# A nanobody on the helices of a clostridial Hpt domain

The surface covered by this nanobody was made of neighbouring helices and a short loop, with hydrophobic side chains lying among polar and acidic ones. It belonged to an Hpt domain-containing protein from Clostridia.

Target: MKENLVKLQNWGCDVEGALPRLINDEDFLLECIEQVSGDPAFEALGECLEKKDTEGAFEAAHSLKGIIANTGITPLFDIIVKIVEPLRLGEADGLEAYYKELLEKRSELQKVLGE

Starting nanobody: QVQLQESGGGLVQAGGSLRLTCALSERNPSIRAMGWFRQPPGKEREFVASLSLSTGSTHYTDSVKGRFTISRDNAENTLYLQMNSLKTEDTAVYYCAAVGLLRGGILRILDYWGQGTQVTVSS

Computed backbone of the complex, before any changes:
Amino acid sequence: MKENLVKLQNWGCDVEGALPRLINDEDFLLECIEQVSGDPAFEALGECLEKKDTEGAFEAAHSLKGIIANTGITPLFDIIVKIVEPLRLGEADGLEAYYKELLEKRSELQKVLGE
Amino acid sequence: QVQLQESGGGLVQAGGSLRLTCALSERNPSIRAMGWFRQPPGKEREFVASLSLSTGSTHYTDSVKGRFTISRDNAENTLYLQMNSLKTEDTAVYYCAAVGLLRGGILRILDYWGQGTQVTVSS
């Protein structure tokens, strides 16, 4: 297994679970995780939450949840589900703490990737 | 729409060789990796080999290392699997697969599969 994927697994990614969905190509999985870490939906979510745009926030969070799940990024998944569910119900209040936690974990991921 | 078509399967004696070919219907820059899977009789589909289109790196399942070689020809949109020193346990339907990453309004993982080609290795 590539050194970067070992680091990601040690950080908390489900590398073994994600690889079969990606034809077991380690370079492709790494590329997908890198693309997720830089997804503009992270910033779009924050902007929507700040503006109280609940529908826009849900769309951004739901998009992130999907690709985070498919790529096995469990530390981000555990947080994004706490954001998506209230937004699905039309509730945007009280999500700022979860959003800050999400960005903190994204920053940790970026450091593991060497970004 | 990308379509994958395998060819080159057939009946071969143990110790023999076959070369499988996978033709892509069109060039697609979203495709990032390609590979071969196989489904032995009465078993689940299993990984054989992959090729990264970005790095050229290859990966093989342990049972085929040193015997099988994955390669491609960019000019012909073609993926190959050279199978040498074939064994009866290599008998399976072989599938070509491709995966891609598309950024539109949302980031999406794409996958494509061929219909399969039969390889039968007799003792």

All structures and effects on binding described here were computed, and none was measured. Numbering is sequential along each chain and follows no antibody scheme. Replacements always refer to the binder, whose variable loops are CDR1, CDR2 and CDR3.

## The three loops and their footprint

Gly35 to Val in CDR1, with Ser57 to Lys in CDR2, was far inferior to the starting design by the score. Gly35 had grazed target Ile23, and Ser57 had hydrogen-bonded to target Asp27. Although lysine can pair with aspartate, the variant had no reliable pose, so the cause remained unclear.

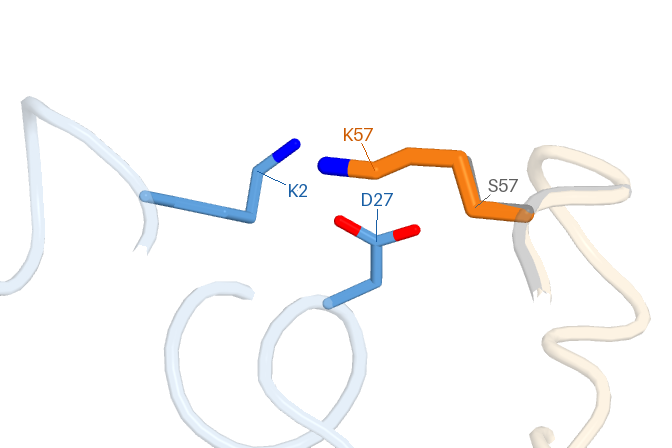
Ser57 to Lys, overlaid on the earlier pose near target Lys2 and Asp27, with the old side chain gray, the new one orange and target residues blue. The close-ups each come from a single predicted structure, whose polar contacts are dashed; a bond that most other predictions lack is treated as absent in the text.

Gly100 to Phe and Leu107 to Ile, both in CDR3, had a strongly negative predicted effect. Gly100 had lain lightly against target Phe28, while Leu107 had packed on target Gln35, Val36 and Ile67. No dependable pose emerged; the added ring or the shifted branch may have disturbed the loop's fit.

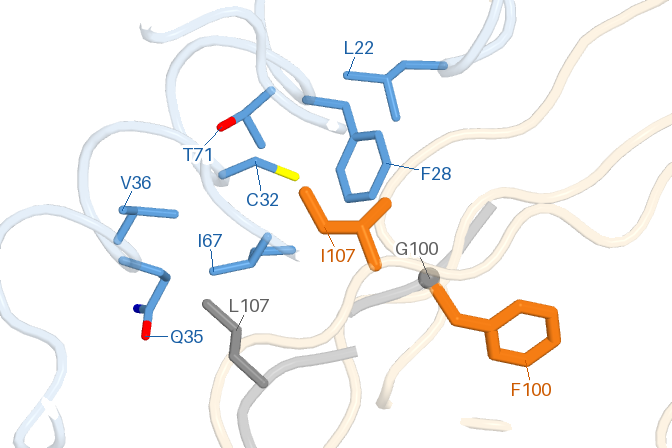
Leu107 to Ile and Gly100 to Phe, overlaid on the earlier pose near target Phe28, Gln35, Val36 and Ile67.

The CDR3 pair Arg103 to Trp and Ile109 to Met was also much inferior by the score, and its placement was uncertain. Arg103 had formed hydrogen bonds to target Gln35 and a salt bridge to Asp39, which uncharged tryptophan could not fully reproduce. Ile109 had rested on target Leu22, Phe28, Cys32 and Ile67, so altered packing may also have contributed.

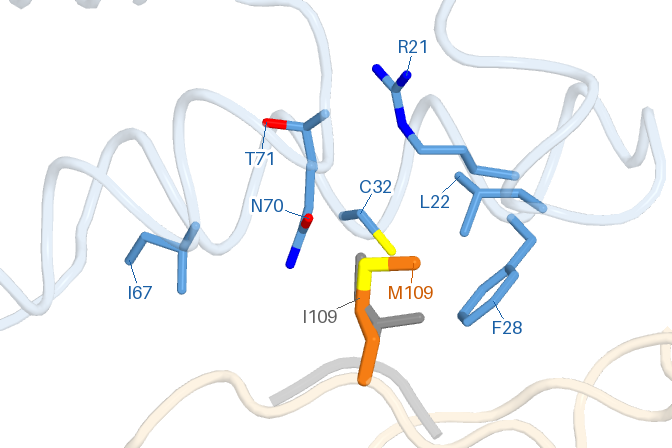
Ile109 to Met among target Leu22, Phe28, Cys32 and Ile67.

## CDR3 beside target Ser63 and Ile67

For Gly105 to Arg with Ile106 to His, in CDR3, the predicted effect was positive, and the variant became the running best. Gly105 had lacked a steady partner, whereas arginine formed a salt bridge with target Glu59. Histidine kept isoleucine's packing on target Ser63, added a hydrogen bond to it and reached Glu59. These polar gains apparently outweighed the loss of Arg103's salt bridge and Ile109's contact with target Phe28.

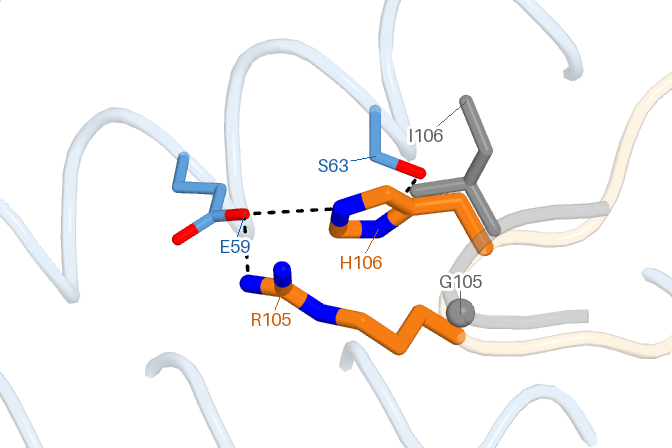
Ile106 to His and Gly105 to Arg beside target Glu59 and Ser63.

Thr55 to Ile in CDR2, with Leu107 to Trp in CDR3, proved far inferior by the score. Isoleucine, lacking a hydroxyl, gave up threonine's hydrogen bond to target Asp27. Tryptophan kept most of leucine's partners and hydrogen-bonded to target Asp39, but Leu101 left target Cys32 and His106 left Glu59. The large ring may have displaced its neighbours.

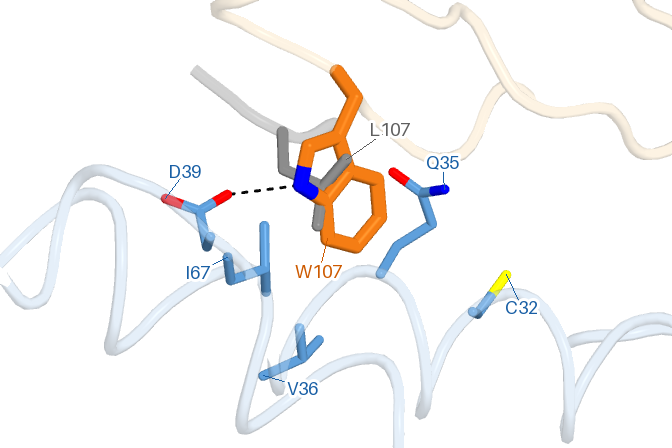
Leu107 to Trp among target Gln35, Val36, Asp39 and Ile67.

## CDR1 and CDR2 around target Ile23 and Phe28

Ala33 to Val in CDR1 and His106 to Gly in CDR3 gave a variant superior by the score, and both were carried forward. Valine retained alanine's contacts with target Ile23 and Asp25 and extended to Phe28. Glycine surrendered histidine's hydrogen bond to target Ser63, and Thr55 left target Asp27. Fuller hydrophobic packing at position 33 was a plausible explanation, though it was not tested alone.

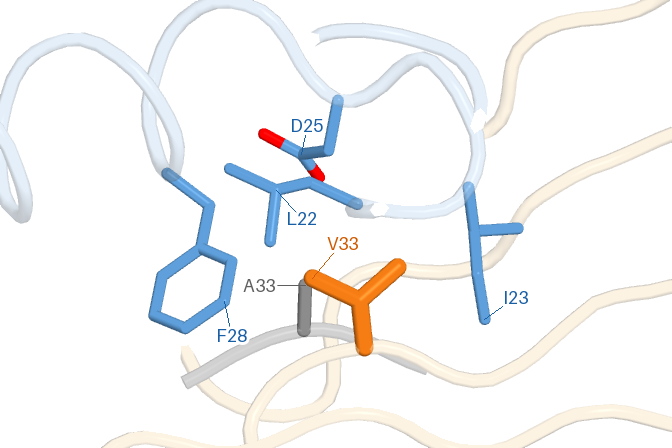
Ala33 to Val beside target Ile23, Asp25 and Phe28.

The predicted effect of Val33 to Leu with Met34 to Gly, both in CDR1, was strongly negative. Leucine still met target Asp25 and Phe28 but lost Ile23, while position 34 only brushed Ile23 in either form. Several CDR3 contacts also disappeared. Leucine may have been too long, or glycine may have loosened the loop's support.

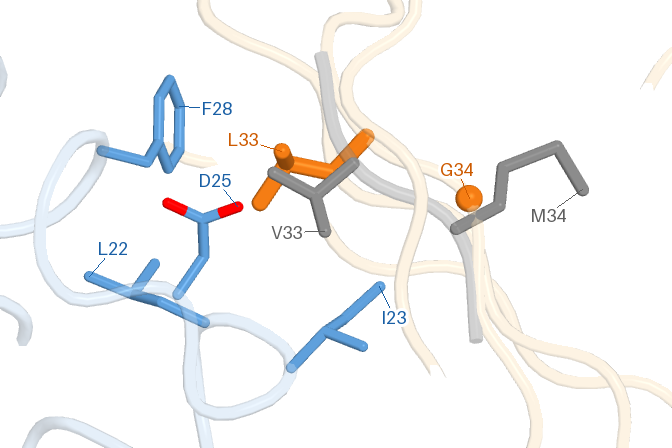
Val33 to Leu and Met34 to Gly near target Ile23, Asp25 and Phe28.

Asn28 to Asp in CDR1 and Thr55 to Ser in CDR2 left the score essentially unchanged, and the running best stood. Neither position held a steady target contact before or after, consistent with the neutral result.

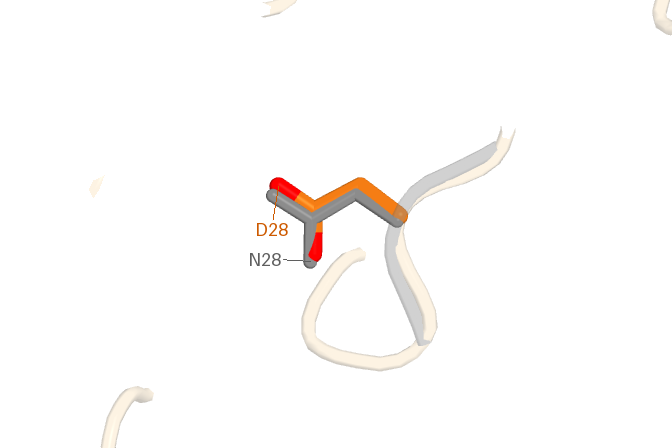
Asn28 to Asp, with no target residue close enough to draw.

Ser52 to Leu in CDR2, combined with Gly100 to Lys in CDR3, was markedly inferior by the score. Serine had only skimmed target Asp25; leucine packed on Asp27 and Phe28, while lysine lost glycine's faint contact with Phe28. CDR2 gained hydrogen bonds, but Val99, Leu101 and Leu107 each lost a packing partner, suggesting a shift at CDR3's expense.

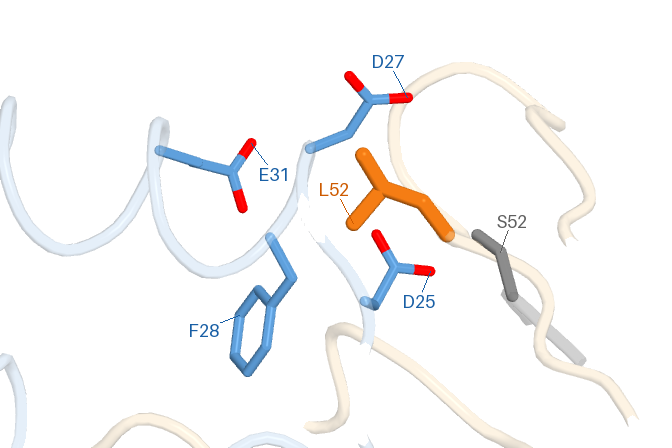
Ser52 to Leu near target Asp25, Asp27 and Phe28.

## CDR3 across the target helices

A large negative effect was predicted for Leu101 to Phe with Arg105 to Met, both in CDR3. Phenylalanine kept leucine's contacts with target Phe28 and Cys32 but exchanged Gln35 for Glu31. Arg105 had by then been only marginally in contact with target Glu59, and uncharged methionine skimmed Asp39, Pro40 and Ala41 instead. Ile109 lost target Leu22 and Ile67, and Leu107 lost Val36, perhaps because the ring pushed the loop aside.

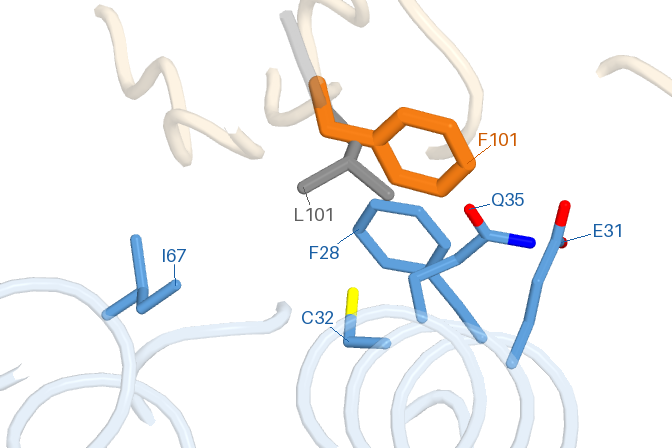
Leu101 to Phe beside target Phe28, Glu31, Cys32 and Gln35.

Leu101 to Ile and Ile109 to Val, again in CDR3, were together far inferior by the score. Position 101 kept target Phe28, Cys32 and Gln35, and position 109 kept Leu22 and Ile67 while adding Asn70. The contacts did not explain the decline, although altered branching and a missing carbon could have loosened the fit.

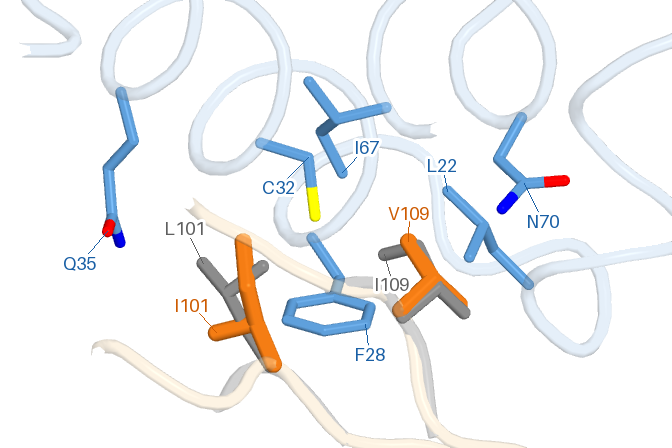
Leu101 to Ile and Ile109 to Val against target Leu22, Phe28, Cys32 and Ile67.

With Asn28 to Asp in CDR1 and Gly106 to Tyr in CDR3, the predicted effect was positive, and this variant became the running best. Position 28 stayed clear of the target. Where glycine had grazed target Ser63, tyrosine covered Pro40, Ala41, Ala44, Ala60 and Ser63, small residues well suited to a broad ring. Leu107 also gained a backbone hydrogen bond to target Asp39. Tyrosine was the likelier cause, since Asp28 had earlier appeared in a neutral pair.

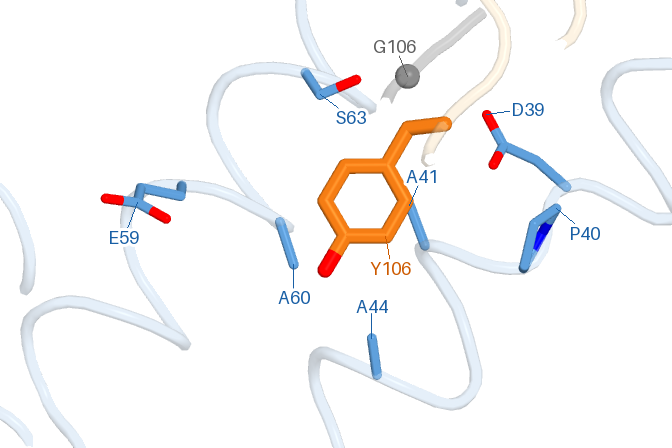
Gly106 to Tyr against target Pro40, Ala41, Ala44, Ala60 and Ser63.

Ser52 to Met in CDR2, with Val99 to Lys in CDR3, was greatly inferior by the score. Methionine went beyond serine's light touch on target Asp25 to reach Asp27 and Phe28. Valine had packed on target Leu22, Ile23 and Phe28; lysine lost Leu22 and hydrogen-bonded to the Arg21 backbone. Ser50 and Ala97 also left target Ile23. A charge in this hydrophobic cluster was probably costly.

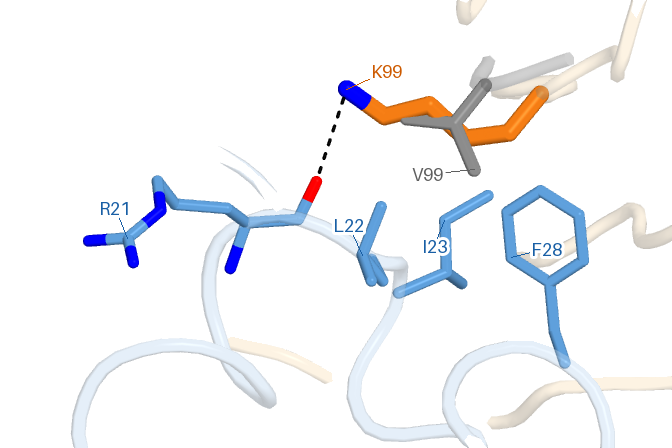
Val99 to Lys among target Arg21, Leu22, Ile23 and Phe28.

Val99 to Ile and Tyr106 to Asn, within CDR3, had a strongly negative predicted effect. Isoleucine preserved valine's partners, though Ser50 and Ala97 again left target Ile23. Asparagine hydrogen-bonded to target Ser63 but abandoned the proline and alanines, and Leu107's backbone bond disappeared. The polar contact seemed a poor substitute for the ring's coverage.

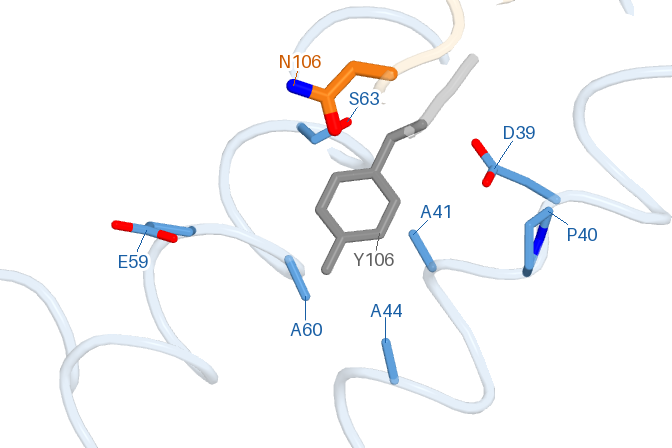
Tyr106 to Asn near target Pro40, Ala41, Ala44, Ala60 and Ser63.

The CDR3 replacements Arg105 to His and Leu107 to Gly made a variant far inferior by the score. Histidine lost arginine's slight contacts with target Pro40 and Glu59. Glycine retained only a trace of leucine's contact with target Ile67, and Tyr106 slipped from Ala44 and Ala60. Leu107 may therefore have both filled a hollow and positioned its neighbour.

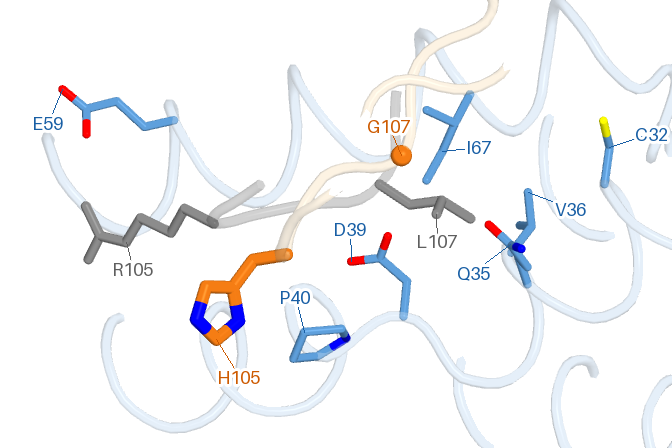
Leu107 to Gly and Arg105 to His near target Val36, Asp39, Glu59 and Ile67.

## Binder position 100 and the target Phe28 region

For Gly100 to Trp with Leu107 to Phe, in CDR3, the predicted effect was sharply negative. No trustworthy pose was found. Rings in place of the glycine beside target Phe28 and the leucine against Val36 and Ile67 may have crowded the interface.

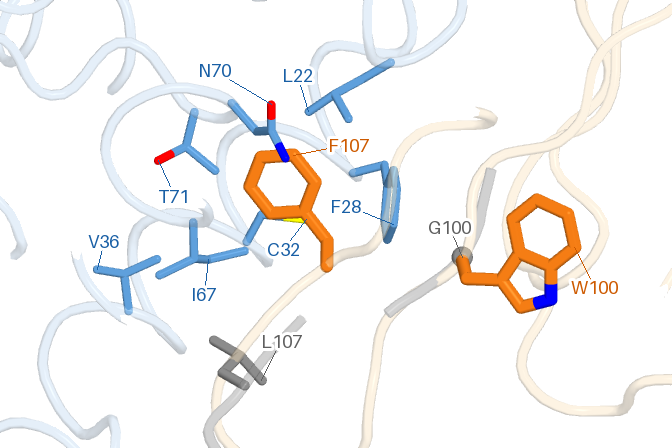
Leu107 to Phe and Gly100 to Trp, overlaid on the earlier pose near target Phe28, Val36 and Ile67.

Ser52 to His in CDR2 and Gly100 to Val in CDR3 came out much inferior by the score. Histidine packed on target Asp25, which serine had merely brushed, while valine lost glycine's slight contact with Phe28 and Ala97 left Ile23. These small changes explained little; the loop may have needed a backbone shape that glycine adopts most easily.

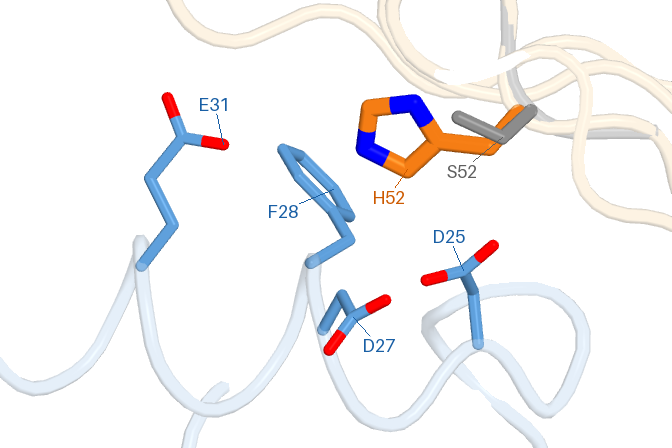
Ser52 to His near target Asp25, Asp27 and Phe28.

## The whole interface

The best design carried Asn28 to Asp, Ala33 to Val, Gly105 to Arg and Ile106 to Tyr. It was far superior to the start by the score, with a confidently predicted interface.

Final nanobody: QVQLQESGGGLVQAGGSLRLTCALSERDPSIRVMGWFRQPPGKEREFVASLSLSTGSTHYTDSVKGRFTISRDNAENTLYLQMNSLKTEDTAVYYCAAVGLLRGRYLRILDYWGQGTQVTVSS

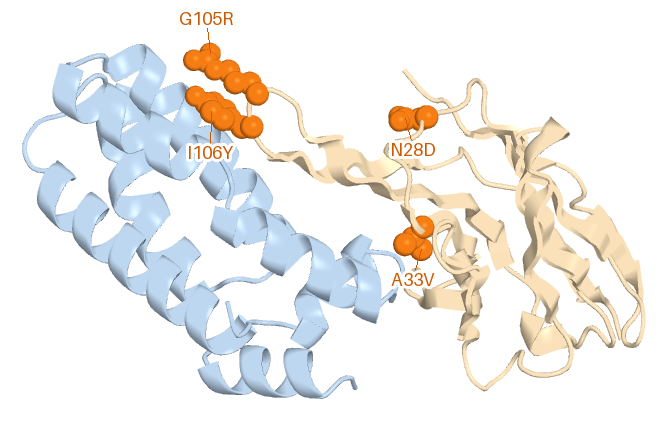
The final complex, with the target pale blue, the binder pale orange and side chains differing from the start shown as orange spheres.

The predictions favored compact hydrophobic residues, Val33 and Val99, against target Ile23 and Phe28, with framework Phe37 and Phe47 also enclosing Ile23. Along the helices they favored Leu101, Leu107 and Ile109 over the target surface formed by Leu22, Phe28, Cys32, Val36 and Ile67, and an aromatic Tyr106 across its proline and alanine patch. At the rim, binder Arg32 paired with target Glu31 and Arg103 hydrogen-bonded to Gln35, while Arg105 stayed near Glu59.

Because replacements came in pairs, individual preferences remained inferences. The modelled outcomes argued against replacing Gly100, enlarging Ser52, placing a charge at position 99, or reshaping the aliphatic side chains at 101, 107 and 109, even conservatively. New hydrogen bonds were not favored when they came at the cost of this central packing.